Start with a proline. It lies in a strand in the middle of this target's binding site, a rigid, greasy side chain with no charge to offer, and the question it poses is what a binder should lay against it. The target is a cystatin domain-containing protein from Poaceae, the grass family, and the sequence shown may be one domain of it. Cystatins are best known as inhibitors of cysteine proteases.

Target: MAPRRRAPLLARVPERKDPHDIRANPKVQLAQAKRFATGVLEHYNKRKKIKFELLDAKPVISIPEPRCCYTHINFTARTSKEDSEEQLFFAEIYHCGPRRAPNGFIVTCCEPLGPDSAGDYFSFLLWDKTFREPDCTSVVRKNADFTYCFACTERKLHPRGESYVAGHCNIPRIYDYVR

The binder was a small helical protein.

Starting binder: MEDEEEIILRKIYVILQKLVDFLMMLVDGGISAEEVEEEALKKVDELVSPDDPRLRKRFKKEMKEMVKFIFED

Co-folded model of the target and the binder:
């Protein structure tokens, strides 16, 4: 590769905002959340005679694991029926790259959430921090707490913990990586 | 004692979570694996104090391994 000509110092202008900088661009966050939720619904709808269409998606939360990543998603959708009501969903996807899956991820959980699922539904009411905060210490320890997602805490609504793979306790895995 | 360790571990986890959020946005951006890795490593230097070189080194290793896994040939 031929060396580049030296540019004047002014040509090294302060870097423009990267449109993919999630801290600085909420439109990029929304586009990503919608793309993930759309892929989840494509998967979910394969088994349904009446299909759900995406209404809204919340910013996603990443759950780091050794060499991989899961993402937890809340979104709303409804069926094409004219009288259908908005349905809240939880989903989990596993990022494995485009060579392993058409969308770069596979769906490891997709469940509708309801108001009668107090353990599941209470996280929907708590995008704010006042709901079910107090037991973070048990999640930080070495044992799994399948009632909680440590990665999301109160920022995502979850089904029963057996329904999804990641986030229940990553403290031993965190110890393995940072020690 | 317990609260102090938990706070430290939670802060470390949050930093890793932010790094992975950033990494996934880069992957979605359609740039090359080399560019994704370069930007992710810069982000580690932004989010992790130079006074903690062990954590910096560990998180850089994690970012490299994730990029390798996602873009595996």
């Amino acid at each position: 590769m031929a060396p580049r000509r030296r540019a004047p110092l002014l040509a090294r202008v302060p870097e423009r905002k990267d449109p993919h900088d999630i801290r600085a661009n909420p439109k990029v966050q929304l586009a990503q959340a919608k793309r993930f939720a759309t892929g989840v619904l494509e998967h979910y709808n394969k088994r349904k005679k009446i299909k759900f269409e995406l209404l809204d998606a919340k910013p996603v939360i990443s759950i780091p694991e050794p060499r991989c990543c899961y993402t937890h998603i809340n979104f709303t959708a409804r069926t094409s029926k004219e009288d259908s009501e908005e349905q809240l969903f939880f989903a989990e996807i596993y990022h494995c790259g485009p060579r392993r899956a058409p969308n770069g991820f596979i769906v490891t959980c997709c469940e509708p959430l309801g108001p009668d699922s107090a353990g599941d539904y209470f996280s929907f009411l708590l995008w704010d921090k006042t709901f079910r905060e107090p037991d973070c210490t048990s999640v930080v320890r070495k044992n799994a707490d399948f009632t909680y997602c440590f990665a999301c805490t109160e920022r995502k609504l979850h089904p029963r913990g057996e329904s999804y793979v990641a986030g229940h306790c990553n403290i031993p895995r965190i110890y393995d990586y940072v020690r | 004692m317990e609260d102090e360790e938990e706070i430290i571990l939670r802060k470390i986890y949050v930093i890793l979570q932010k790094l992975v959020d950033f990494l996934m946005m880069l992957v979605d951006g359609g740039i090359s694996a080399e560019e994704v890795e370069e930007e992710a490593l810069k982000k580690v230097d932004e989010l992790v104090s130079p006074d903690d070189p062990r954590l910096r080194k560990r998180f850089k290793k994690e970012m490299k391994e994730m990029v390798k896994f996602i873009f595996e040939d």

The proline is P64. In the starting model, the binder's first helix laid Y13, L16, Q17 and V20 against it, and M66 reached it from the third helix. Around that greasy centre the target was strongly basic: R35 faced the binder's D28, while R99 and R100 faced D73 and E72 at its far end. Everything here, structures and binding effects alike, was inferred by computation, not observed in an experiment.

Each round made one or more changes to the best design so far, which I'll call the reference.

### Round one: Y13K/L26V

We began on the first helix. The binder's Y13 packed against P64, F150 and A151 of the target; L26 had no steady contact with it. What happens when an aromatic ring becomes a charged chain?

The modelled interface deteriorated badly, and the reference was unchanged. K13 left P64 for N170 and P172, hydrogen bonding to N170, and the binder shifted its pose. F69, on the third helix, lost its backbone hydrogen bond to R100. A likely reason is that lysine's charge was poorly suited to the greasy patch the tyrosine had covered, though L26V came along with it.

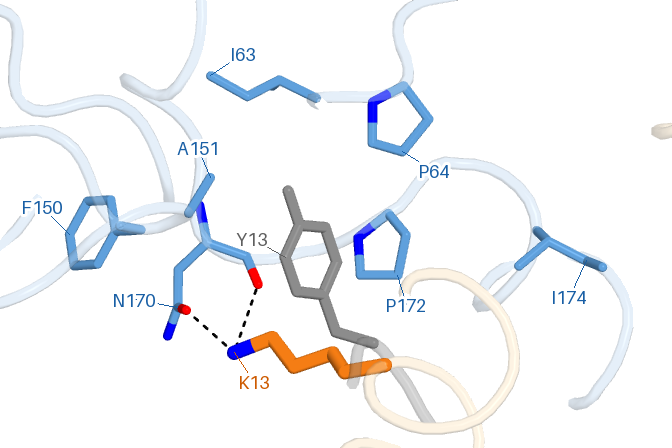
Y13K, with the old side chain in gray, the new one in orange and the target's residues, among them P64, F150, A151 and N170, in blue. The close-ups each come from a single predicted structure, whose polar contacts are dashed; a bond that most other predictions lack is treated as absent in the text.

### Round two: Y13P/L55M

Y13 changed again, this time to proline, together with L55M on the third helix. L55 had packed on the target's V178.

Predicted binding was far weaker, so the starting design remained the reference. The model found no placement it could trust, which leaves no new contacts to interpret. Proline is a poor fit inside a helix, and that may be why, but L55M was not tested separately.

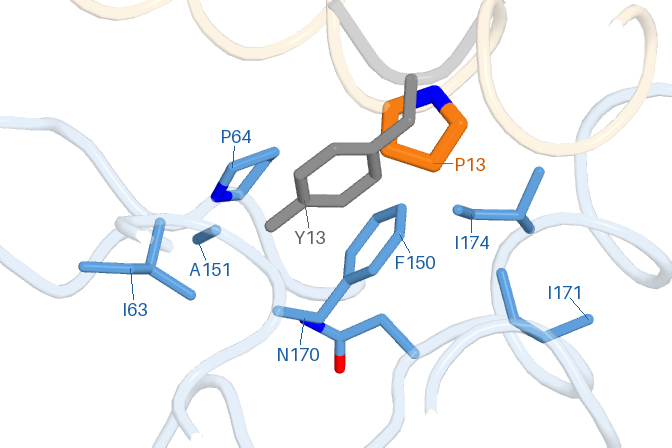
Y13P laid onto the earlier design's pose, near the target's P64, F150 and A151.

### Round three: Y13F/D28V

Phenylalanine keeps tyrosine's ring and drops only the hydroxyl. Alongside it, D28V removed an acid that had formed a salt bridge with the target's R35.

This pair, too, substantially underperformed the reference in silico and was set aside. Again no reliable pose emerged. Losing the negative charge opposite R35 may have hurt, but the contacts cannot divide the blame between the two changes.

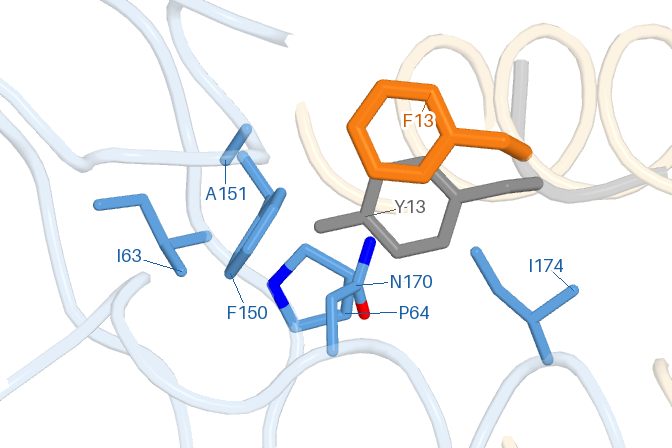
Y13F beside the target's P64, F150, A151 and I174.

### Round four: F22Y/E62Q/M66I

Three changes came together. On the first helix, F22 had no steady target contact. On the third, E62 packed on the target's Y177, and M66 on P64 and R67.

The modelled interface improved, and this triple became the new reference. Y22 now packed on the target's I22. Q62 hydrogen bonded to the backbone of the target's E65 and packed on P66, while I66 rested on R67 and C68. Removing a negative charge close to the target's E65 probably helped, though no single change can claim the gain.

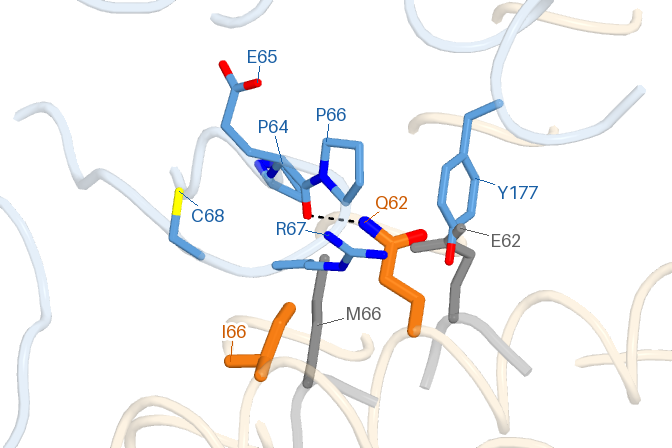
E62Q and M66I against the target's E65, P66, R67, C68 and Y177.

### Round five: L9A/M24L

Both changes fell on the first helix. L9 packed on the target's I171 and Y175, and M24 on H95.

In silico, the pair outperformed the reference and replaced it. A9 kept both of its neighbours despite its smaller size. L24 held H95 and added C69, and that extra nonpolar contact is a plausible source of the gain, with L9A's share unknown.

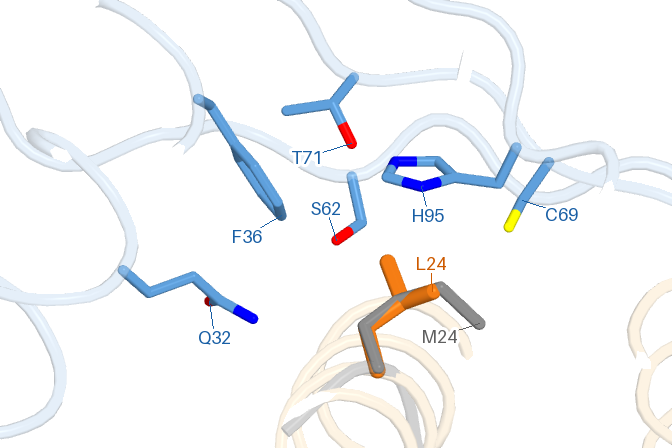
M24L near the target's C69 and H95.

### Round six: E65D/F69K

Next came the end of the third helix. The binder's E65 packed on the target's R67. F69 packed on C68, Y94, C96 and R100, and its backbone hydrogen bonded to R100.

Predicted binding was essentially unchanged, so the round-five design was kept. D65 still packed on R67. K69 held only C68, with a new backbone-to-backbone hydrogen bond to G97, and the neighbouring I70 gained H95. Those gains may have offset the lost aromatic packing, but the contacts do not settle it.

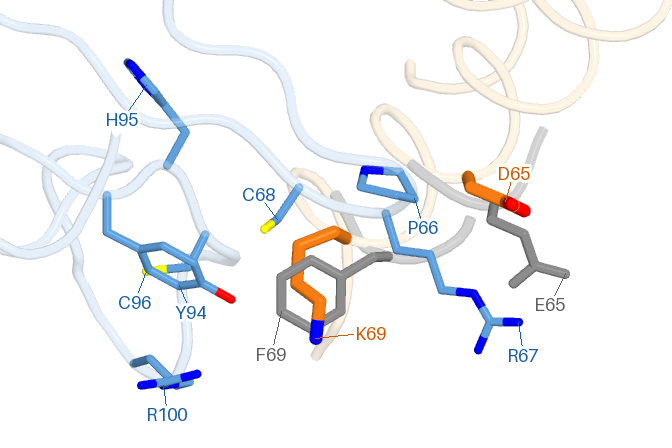
F69K and E65D near the target's R67, C68, Y94, C96 and R100.

### Round seven: K18L/L47F/I66V

Two of these residues, K18 on the first helix and L47 on the second, had no steady target contact. The third, I66, packed on R67 and C68.

The modelled interface deteriorated sharply, and the reference held. It was not for want of new contacts: L18 reached the target's I22, and F47 packed on the target's K17, D21 and I22. But the pose shifted, V66 only grazed C69, Q17 came away from P64, and L24 lost C69. Valine is shorter than isoleucine, which may explain the weak contact at 66; the overall loss belongs to the trio.

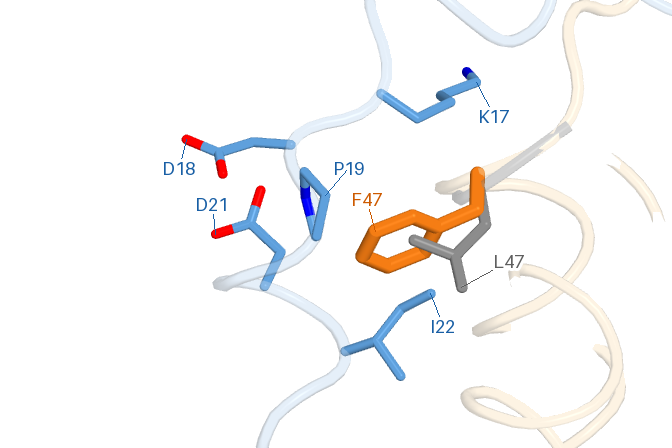
L47F near the target's K17, D21 and I22, with the old binder laid onto the new pose.

### Round eight: I12V/E46Q/D73T

These changes were spread along the binder. I12, on the first helix, packed on the target's Y175. E46, on the second, sat close to the target's D21, two like charges together. D73, in the end loop, packed on R99 and formed a salt bridge with it.

In silico, the triple neither outperformed nor underperformed the reference, which stayed in place. V12 moved to Y177 as the pose shifted, L16 and L55 also gained Y177, and neither Q46 nor T73 kept a steady contact. Relief of the like-charge clash may have paid for the lost salt bridge.

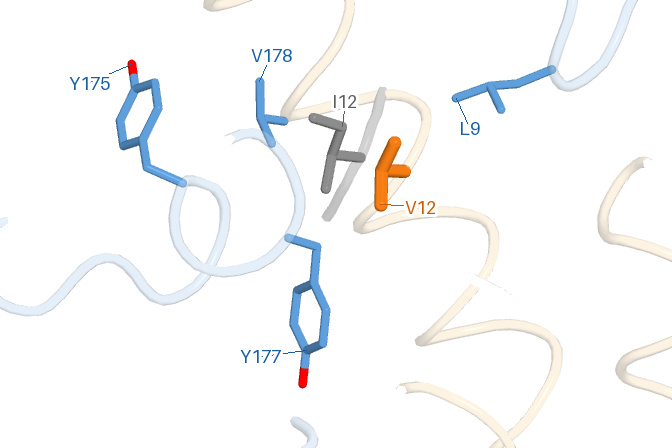
I12V near the target's Y175, Y177 and V178.

### Round nine: Y13M/M25L

Back to position 13, where the tyrosine now packed on P64, A151 and I174. The change to methionine came with M25L, also on the first helix, where M25 had packed on the target's V28.

Predicted binding was stronger, and the pair was carried forward as the reference. M13 kept P64 and A151 and exchanged I174 for P172, while L25 touched I22, V28 and Q32. The pose shifted too, bringing the binder's E5 and E6 into salt bridges with R173. Those opposite charges probably contributed, alongside the greasy contacts.

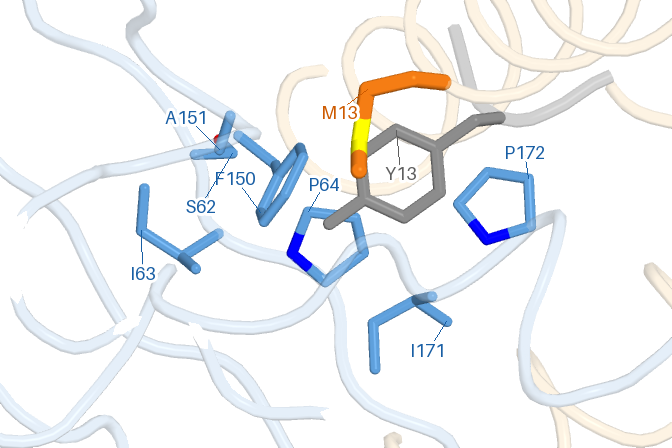
Y13M near the target's P64, A151 and P172.

### Round ten: L16M/D21E/Q62R

L16 packed on the target's P64 and Y177, and D21 hydrogen bonded to S62. Q62 bonded to the backbone of E65 and to Y177, and packed on P66.

The modelled interface deteriorated, so the round-nine design stayed. M16 kept its partners, but E21 hardly met S62. R62 bonded to the backbone of E65 and P66, yet packed on R67, and the E5 and E6 salt bridges disappeared. Setting arginine against arginine is a likely cost, though only one of three changes.

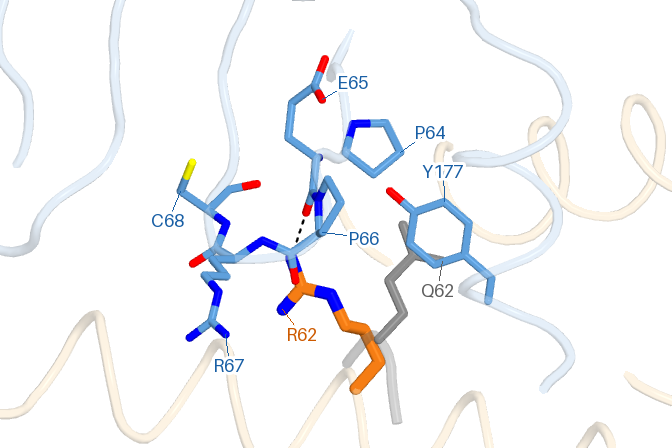
Q62R near the target's E65, P66, R67 and Y177.

### Round eleven: Y22L/G29A/R58A

Y22 packed on the target's I22, and G29, near the end of the first helix, had no steady contact. R58, on the third helix, hydrogen bonded to the backbone of Y175 and packed on Y177.

In silico, this combination underperformed the reference and was dropped. L22 barely met I22. A58 packed on I174 and Y177, but its short side chain could not replace arginine's hydrogen bond, a probable part of the loss. The salt bridges to R173 went as well.

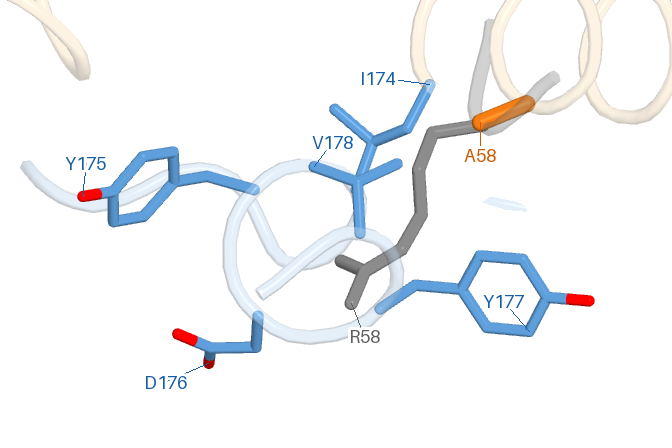
R58A near the target's I174, Y175 and Y177.

### Round twelve: G29A/Q62A/F69L

G29A returned with two third-helix changes. Q62 still bonded to the backbone of E65 and to Y177; F69 packed on C68, Y94, C96 and R100.

Predicted binding was much weaker, and the reference was retained. A62 only brushed Y177. L69 held R67 and C68 but lost Y94, C96 and R100, and V20 and L24 both came off C69. Alanine's inability to hydrogen bond through its side chain likely mattered, but the three changes cannot be separated.

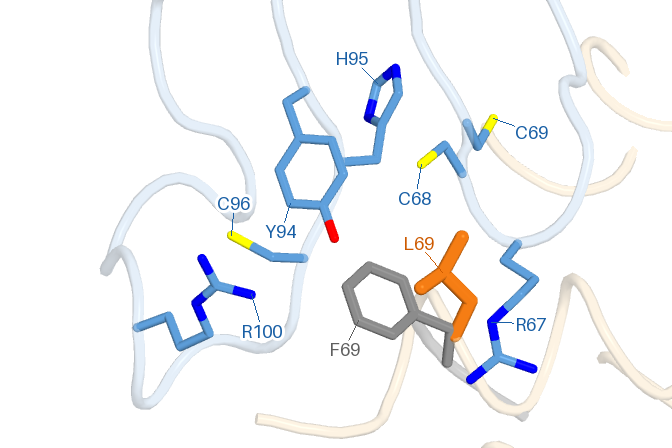
F69L near the target's R67, C68, Y94, C96 and R100.

### Round thirteen: G29T/Q62E

Here the same glycine became threonine, and Q62, with its bonds to the backbone of E65 and to Y177, became glutamate again.

The modelled interface was worse, and the reference did not move. E62 bonded to the backbone of R67 instead, and T29 scarcely touched the target's I22. L16 lost Y177, V20 lost P64, and I66 lost R67. A negative charge back near the target's E65 is a reasonable suspect; G29T may have added to it.

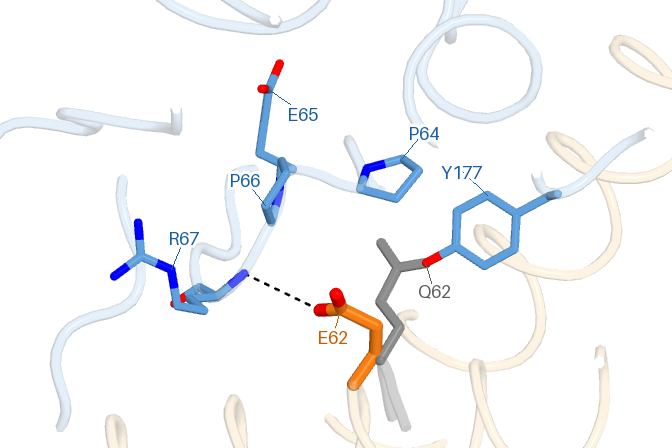
Q62E near the target's E65, P66, R67 and Y177.

### Round fourteen: E65K/I66L/E72V

The binder's E65 packed on R67, and I66 on R67 and C68. E72, in the end loop, hydrogen bonded to R100 through its backbone.

In silico, the triple fell short of the reference, which was kept. L66 held both partners and V72 kept its backbone bond, but K65 barely met R67, and L16 lost Y177. Like charges at 65 offer the simplest reading, without clearing the other two changes.

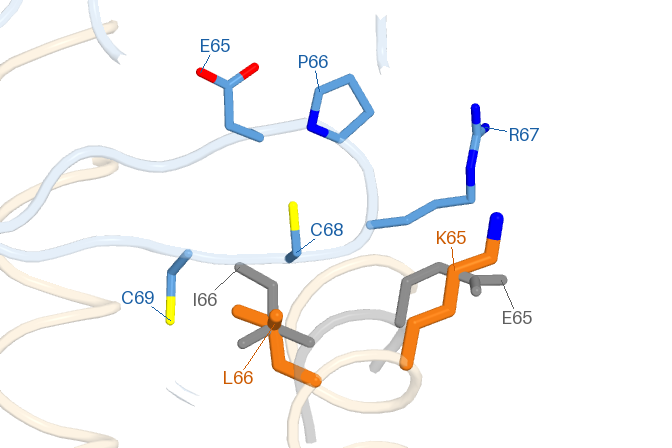
I66L and E65K near the target's R67 and C68.

### Round fifteen: I12V/I31A

I12V came back in a different setting: I12 now packed on P172, Y177 and V178. I31, in a loop, had no steady contact.

This time predicted binding was weaker, and the pair was not adopted. V12 had no steady target contact, E5 lost V178, and F69 lost its backbone bond to R100. The smaller valine may have filled this pose less well, while I31A's part remains unknown.

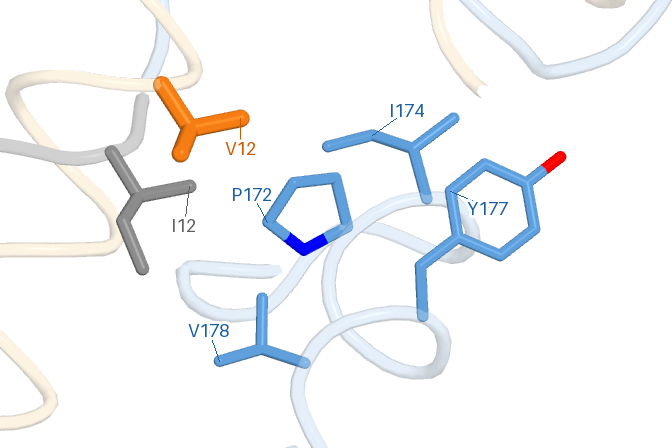
I12V near the target's P172, Y177 and V178.

### Round sixteen: M13T/L24A/I66V

M13 packed on P64, A151 and P172, L24 on C69 and H95, and I66 on R67 and C68. All three were cut back at once.

The modelled interface collapsed to far below the reference, which survived. No dependable pose remained to inspect. Removing so much nonpolar bulk is the likely cause, but not which removal mattered most.

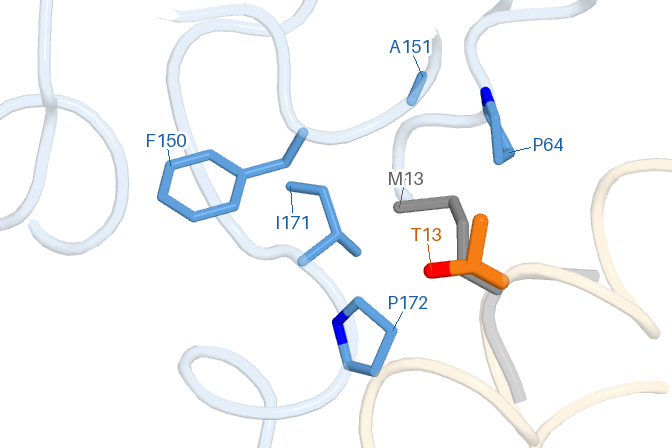
M13T laid onto the earlier design's pose, near the target's P64, A151 and P172.

### Round seventeen: V20I/L24F

The last changes went the other way, towards bulk. V20 packed on S62, P64 and C69, and L24 on C69 and H95.

In silico, the pair underperformed by a wide margin and was rejected. I20 lost C69. F24 kept C69 and H95, and its backbone bonded to Q32, but the pose shifted and the salt bridges from E5 and E6 to R173 vanished. The added bulk may have been too much for this part of the site.

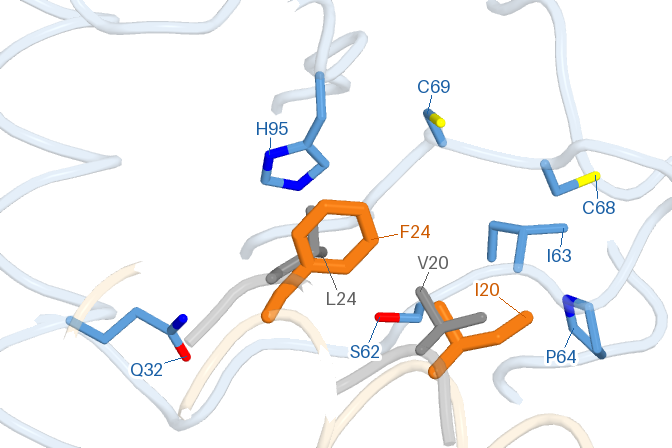
L24F and V20I near the target's S62, P64, C69 and H95.

### What this target wants

The best design overall was the one from round nine, predicted to bind far more strongly than the start. It carried L9A/Y13M/F22Y/M24L/M25L/E62Q/M66I.

Final binder: MEDEEEIIARKIMVILQKLVDYLLLLVDGGISAEEVEEEALKKVDELVSPDDPRLRKRFKKQMKEIVKFIFED

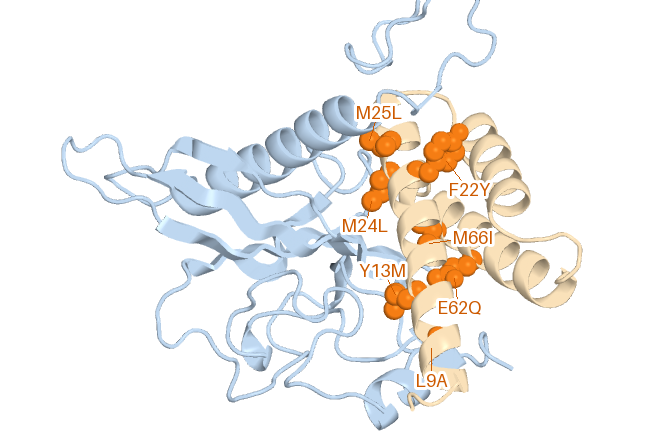
The whole modelled complex, target in pale blue and binder in pale orange, with the side chains that differ from the start as orange spheres.

The predictions favor a first helix that lays uncharged, nonpolar side chains along P64 and its neighbours. At 13, methionine did best; lysine, proline, phenylalanine and threonine all failed badly, though always in company. At 24, leucine was favored, with alanine and phenylalanine both in heavily losing combinations. Isoleucine looked safest at 12, where valine was neutral once and worse once, and at 66, where valine and leucine appeared only in losing sets.

Position 62 wants a side chain that is uncharged and can hydrogen bond. Glutamine served there, while arginine, alanine and glutamate each came with a loss. R58 also looks worth keeping for its bond to the backbone of Y175.

Around this core, the basic target rewards acids: D28 opposite R35, E5 and E6 opposite R173, and an acid at 65 near R67, where aspartate was tolerated but lysine accompanied a loss. Not every acid seemed essential, since D73T was part of a neutral round. F69 offers broad packing, yet lysine there was also part of a neutral round, so its importance is unsettled. G29 is best left alone for now: alanine and threonine appeared only in losing combinations, and the contacts do not say why.

What the predictions advise against is positive charge facing the target's arginines, negative charge beside its E65, and either trimming or enlarging the nonpolar side chains that already fit.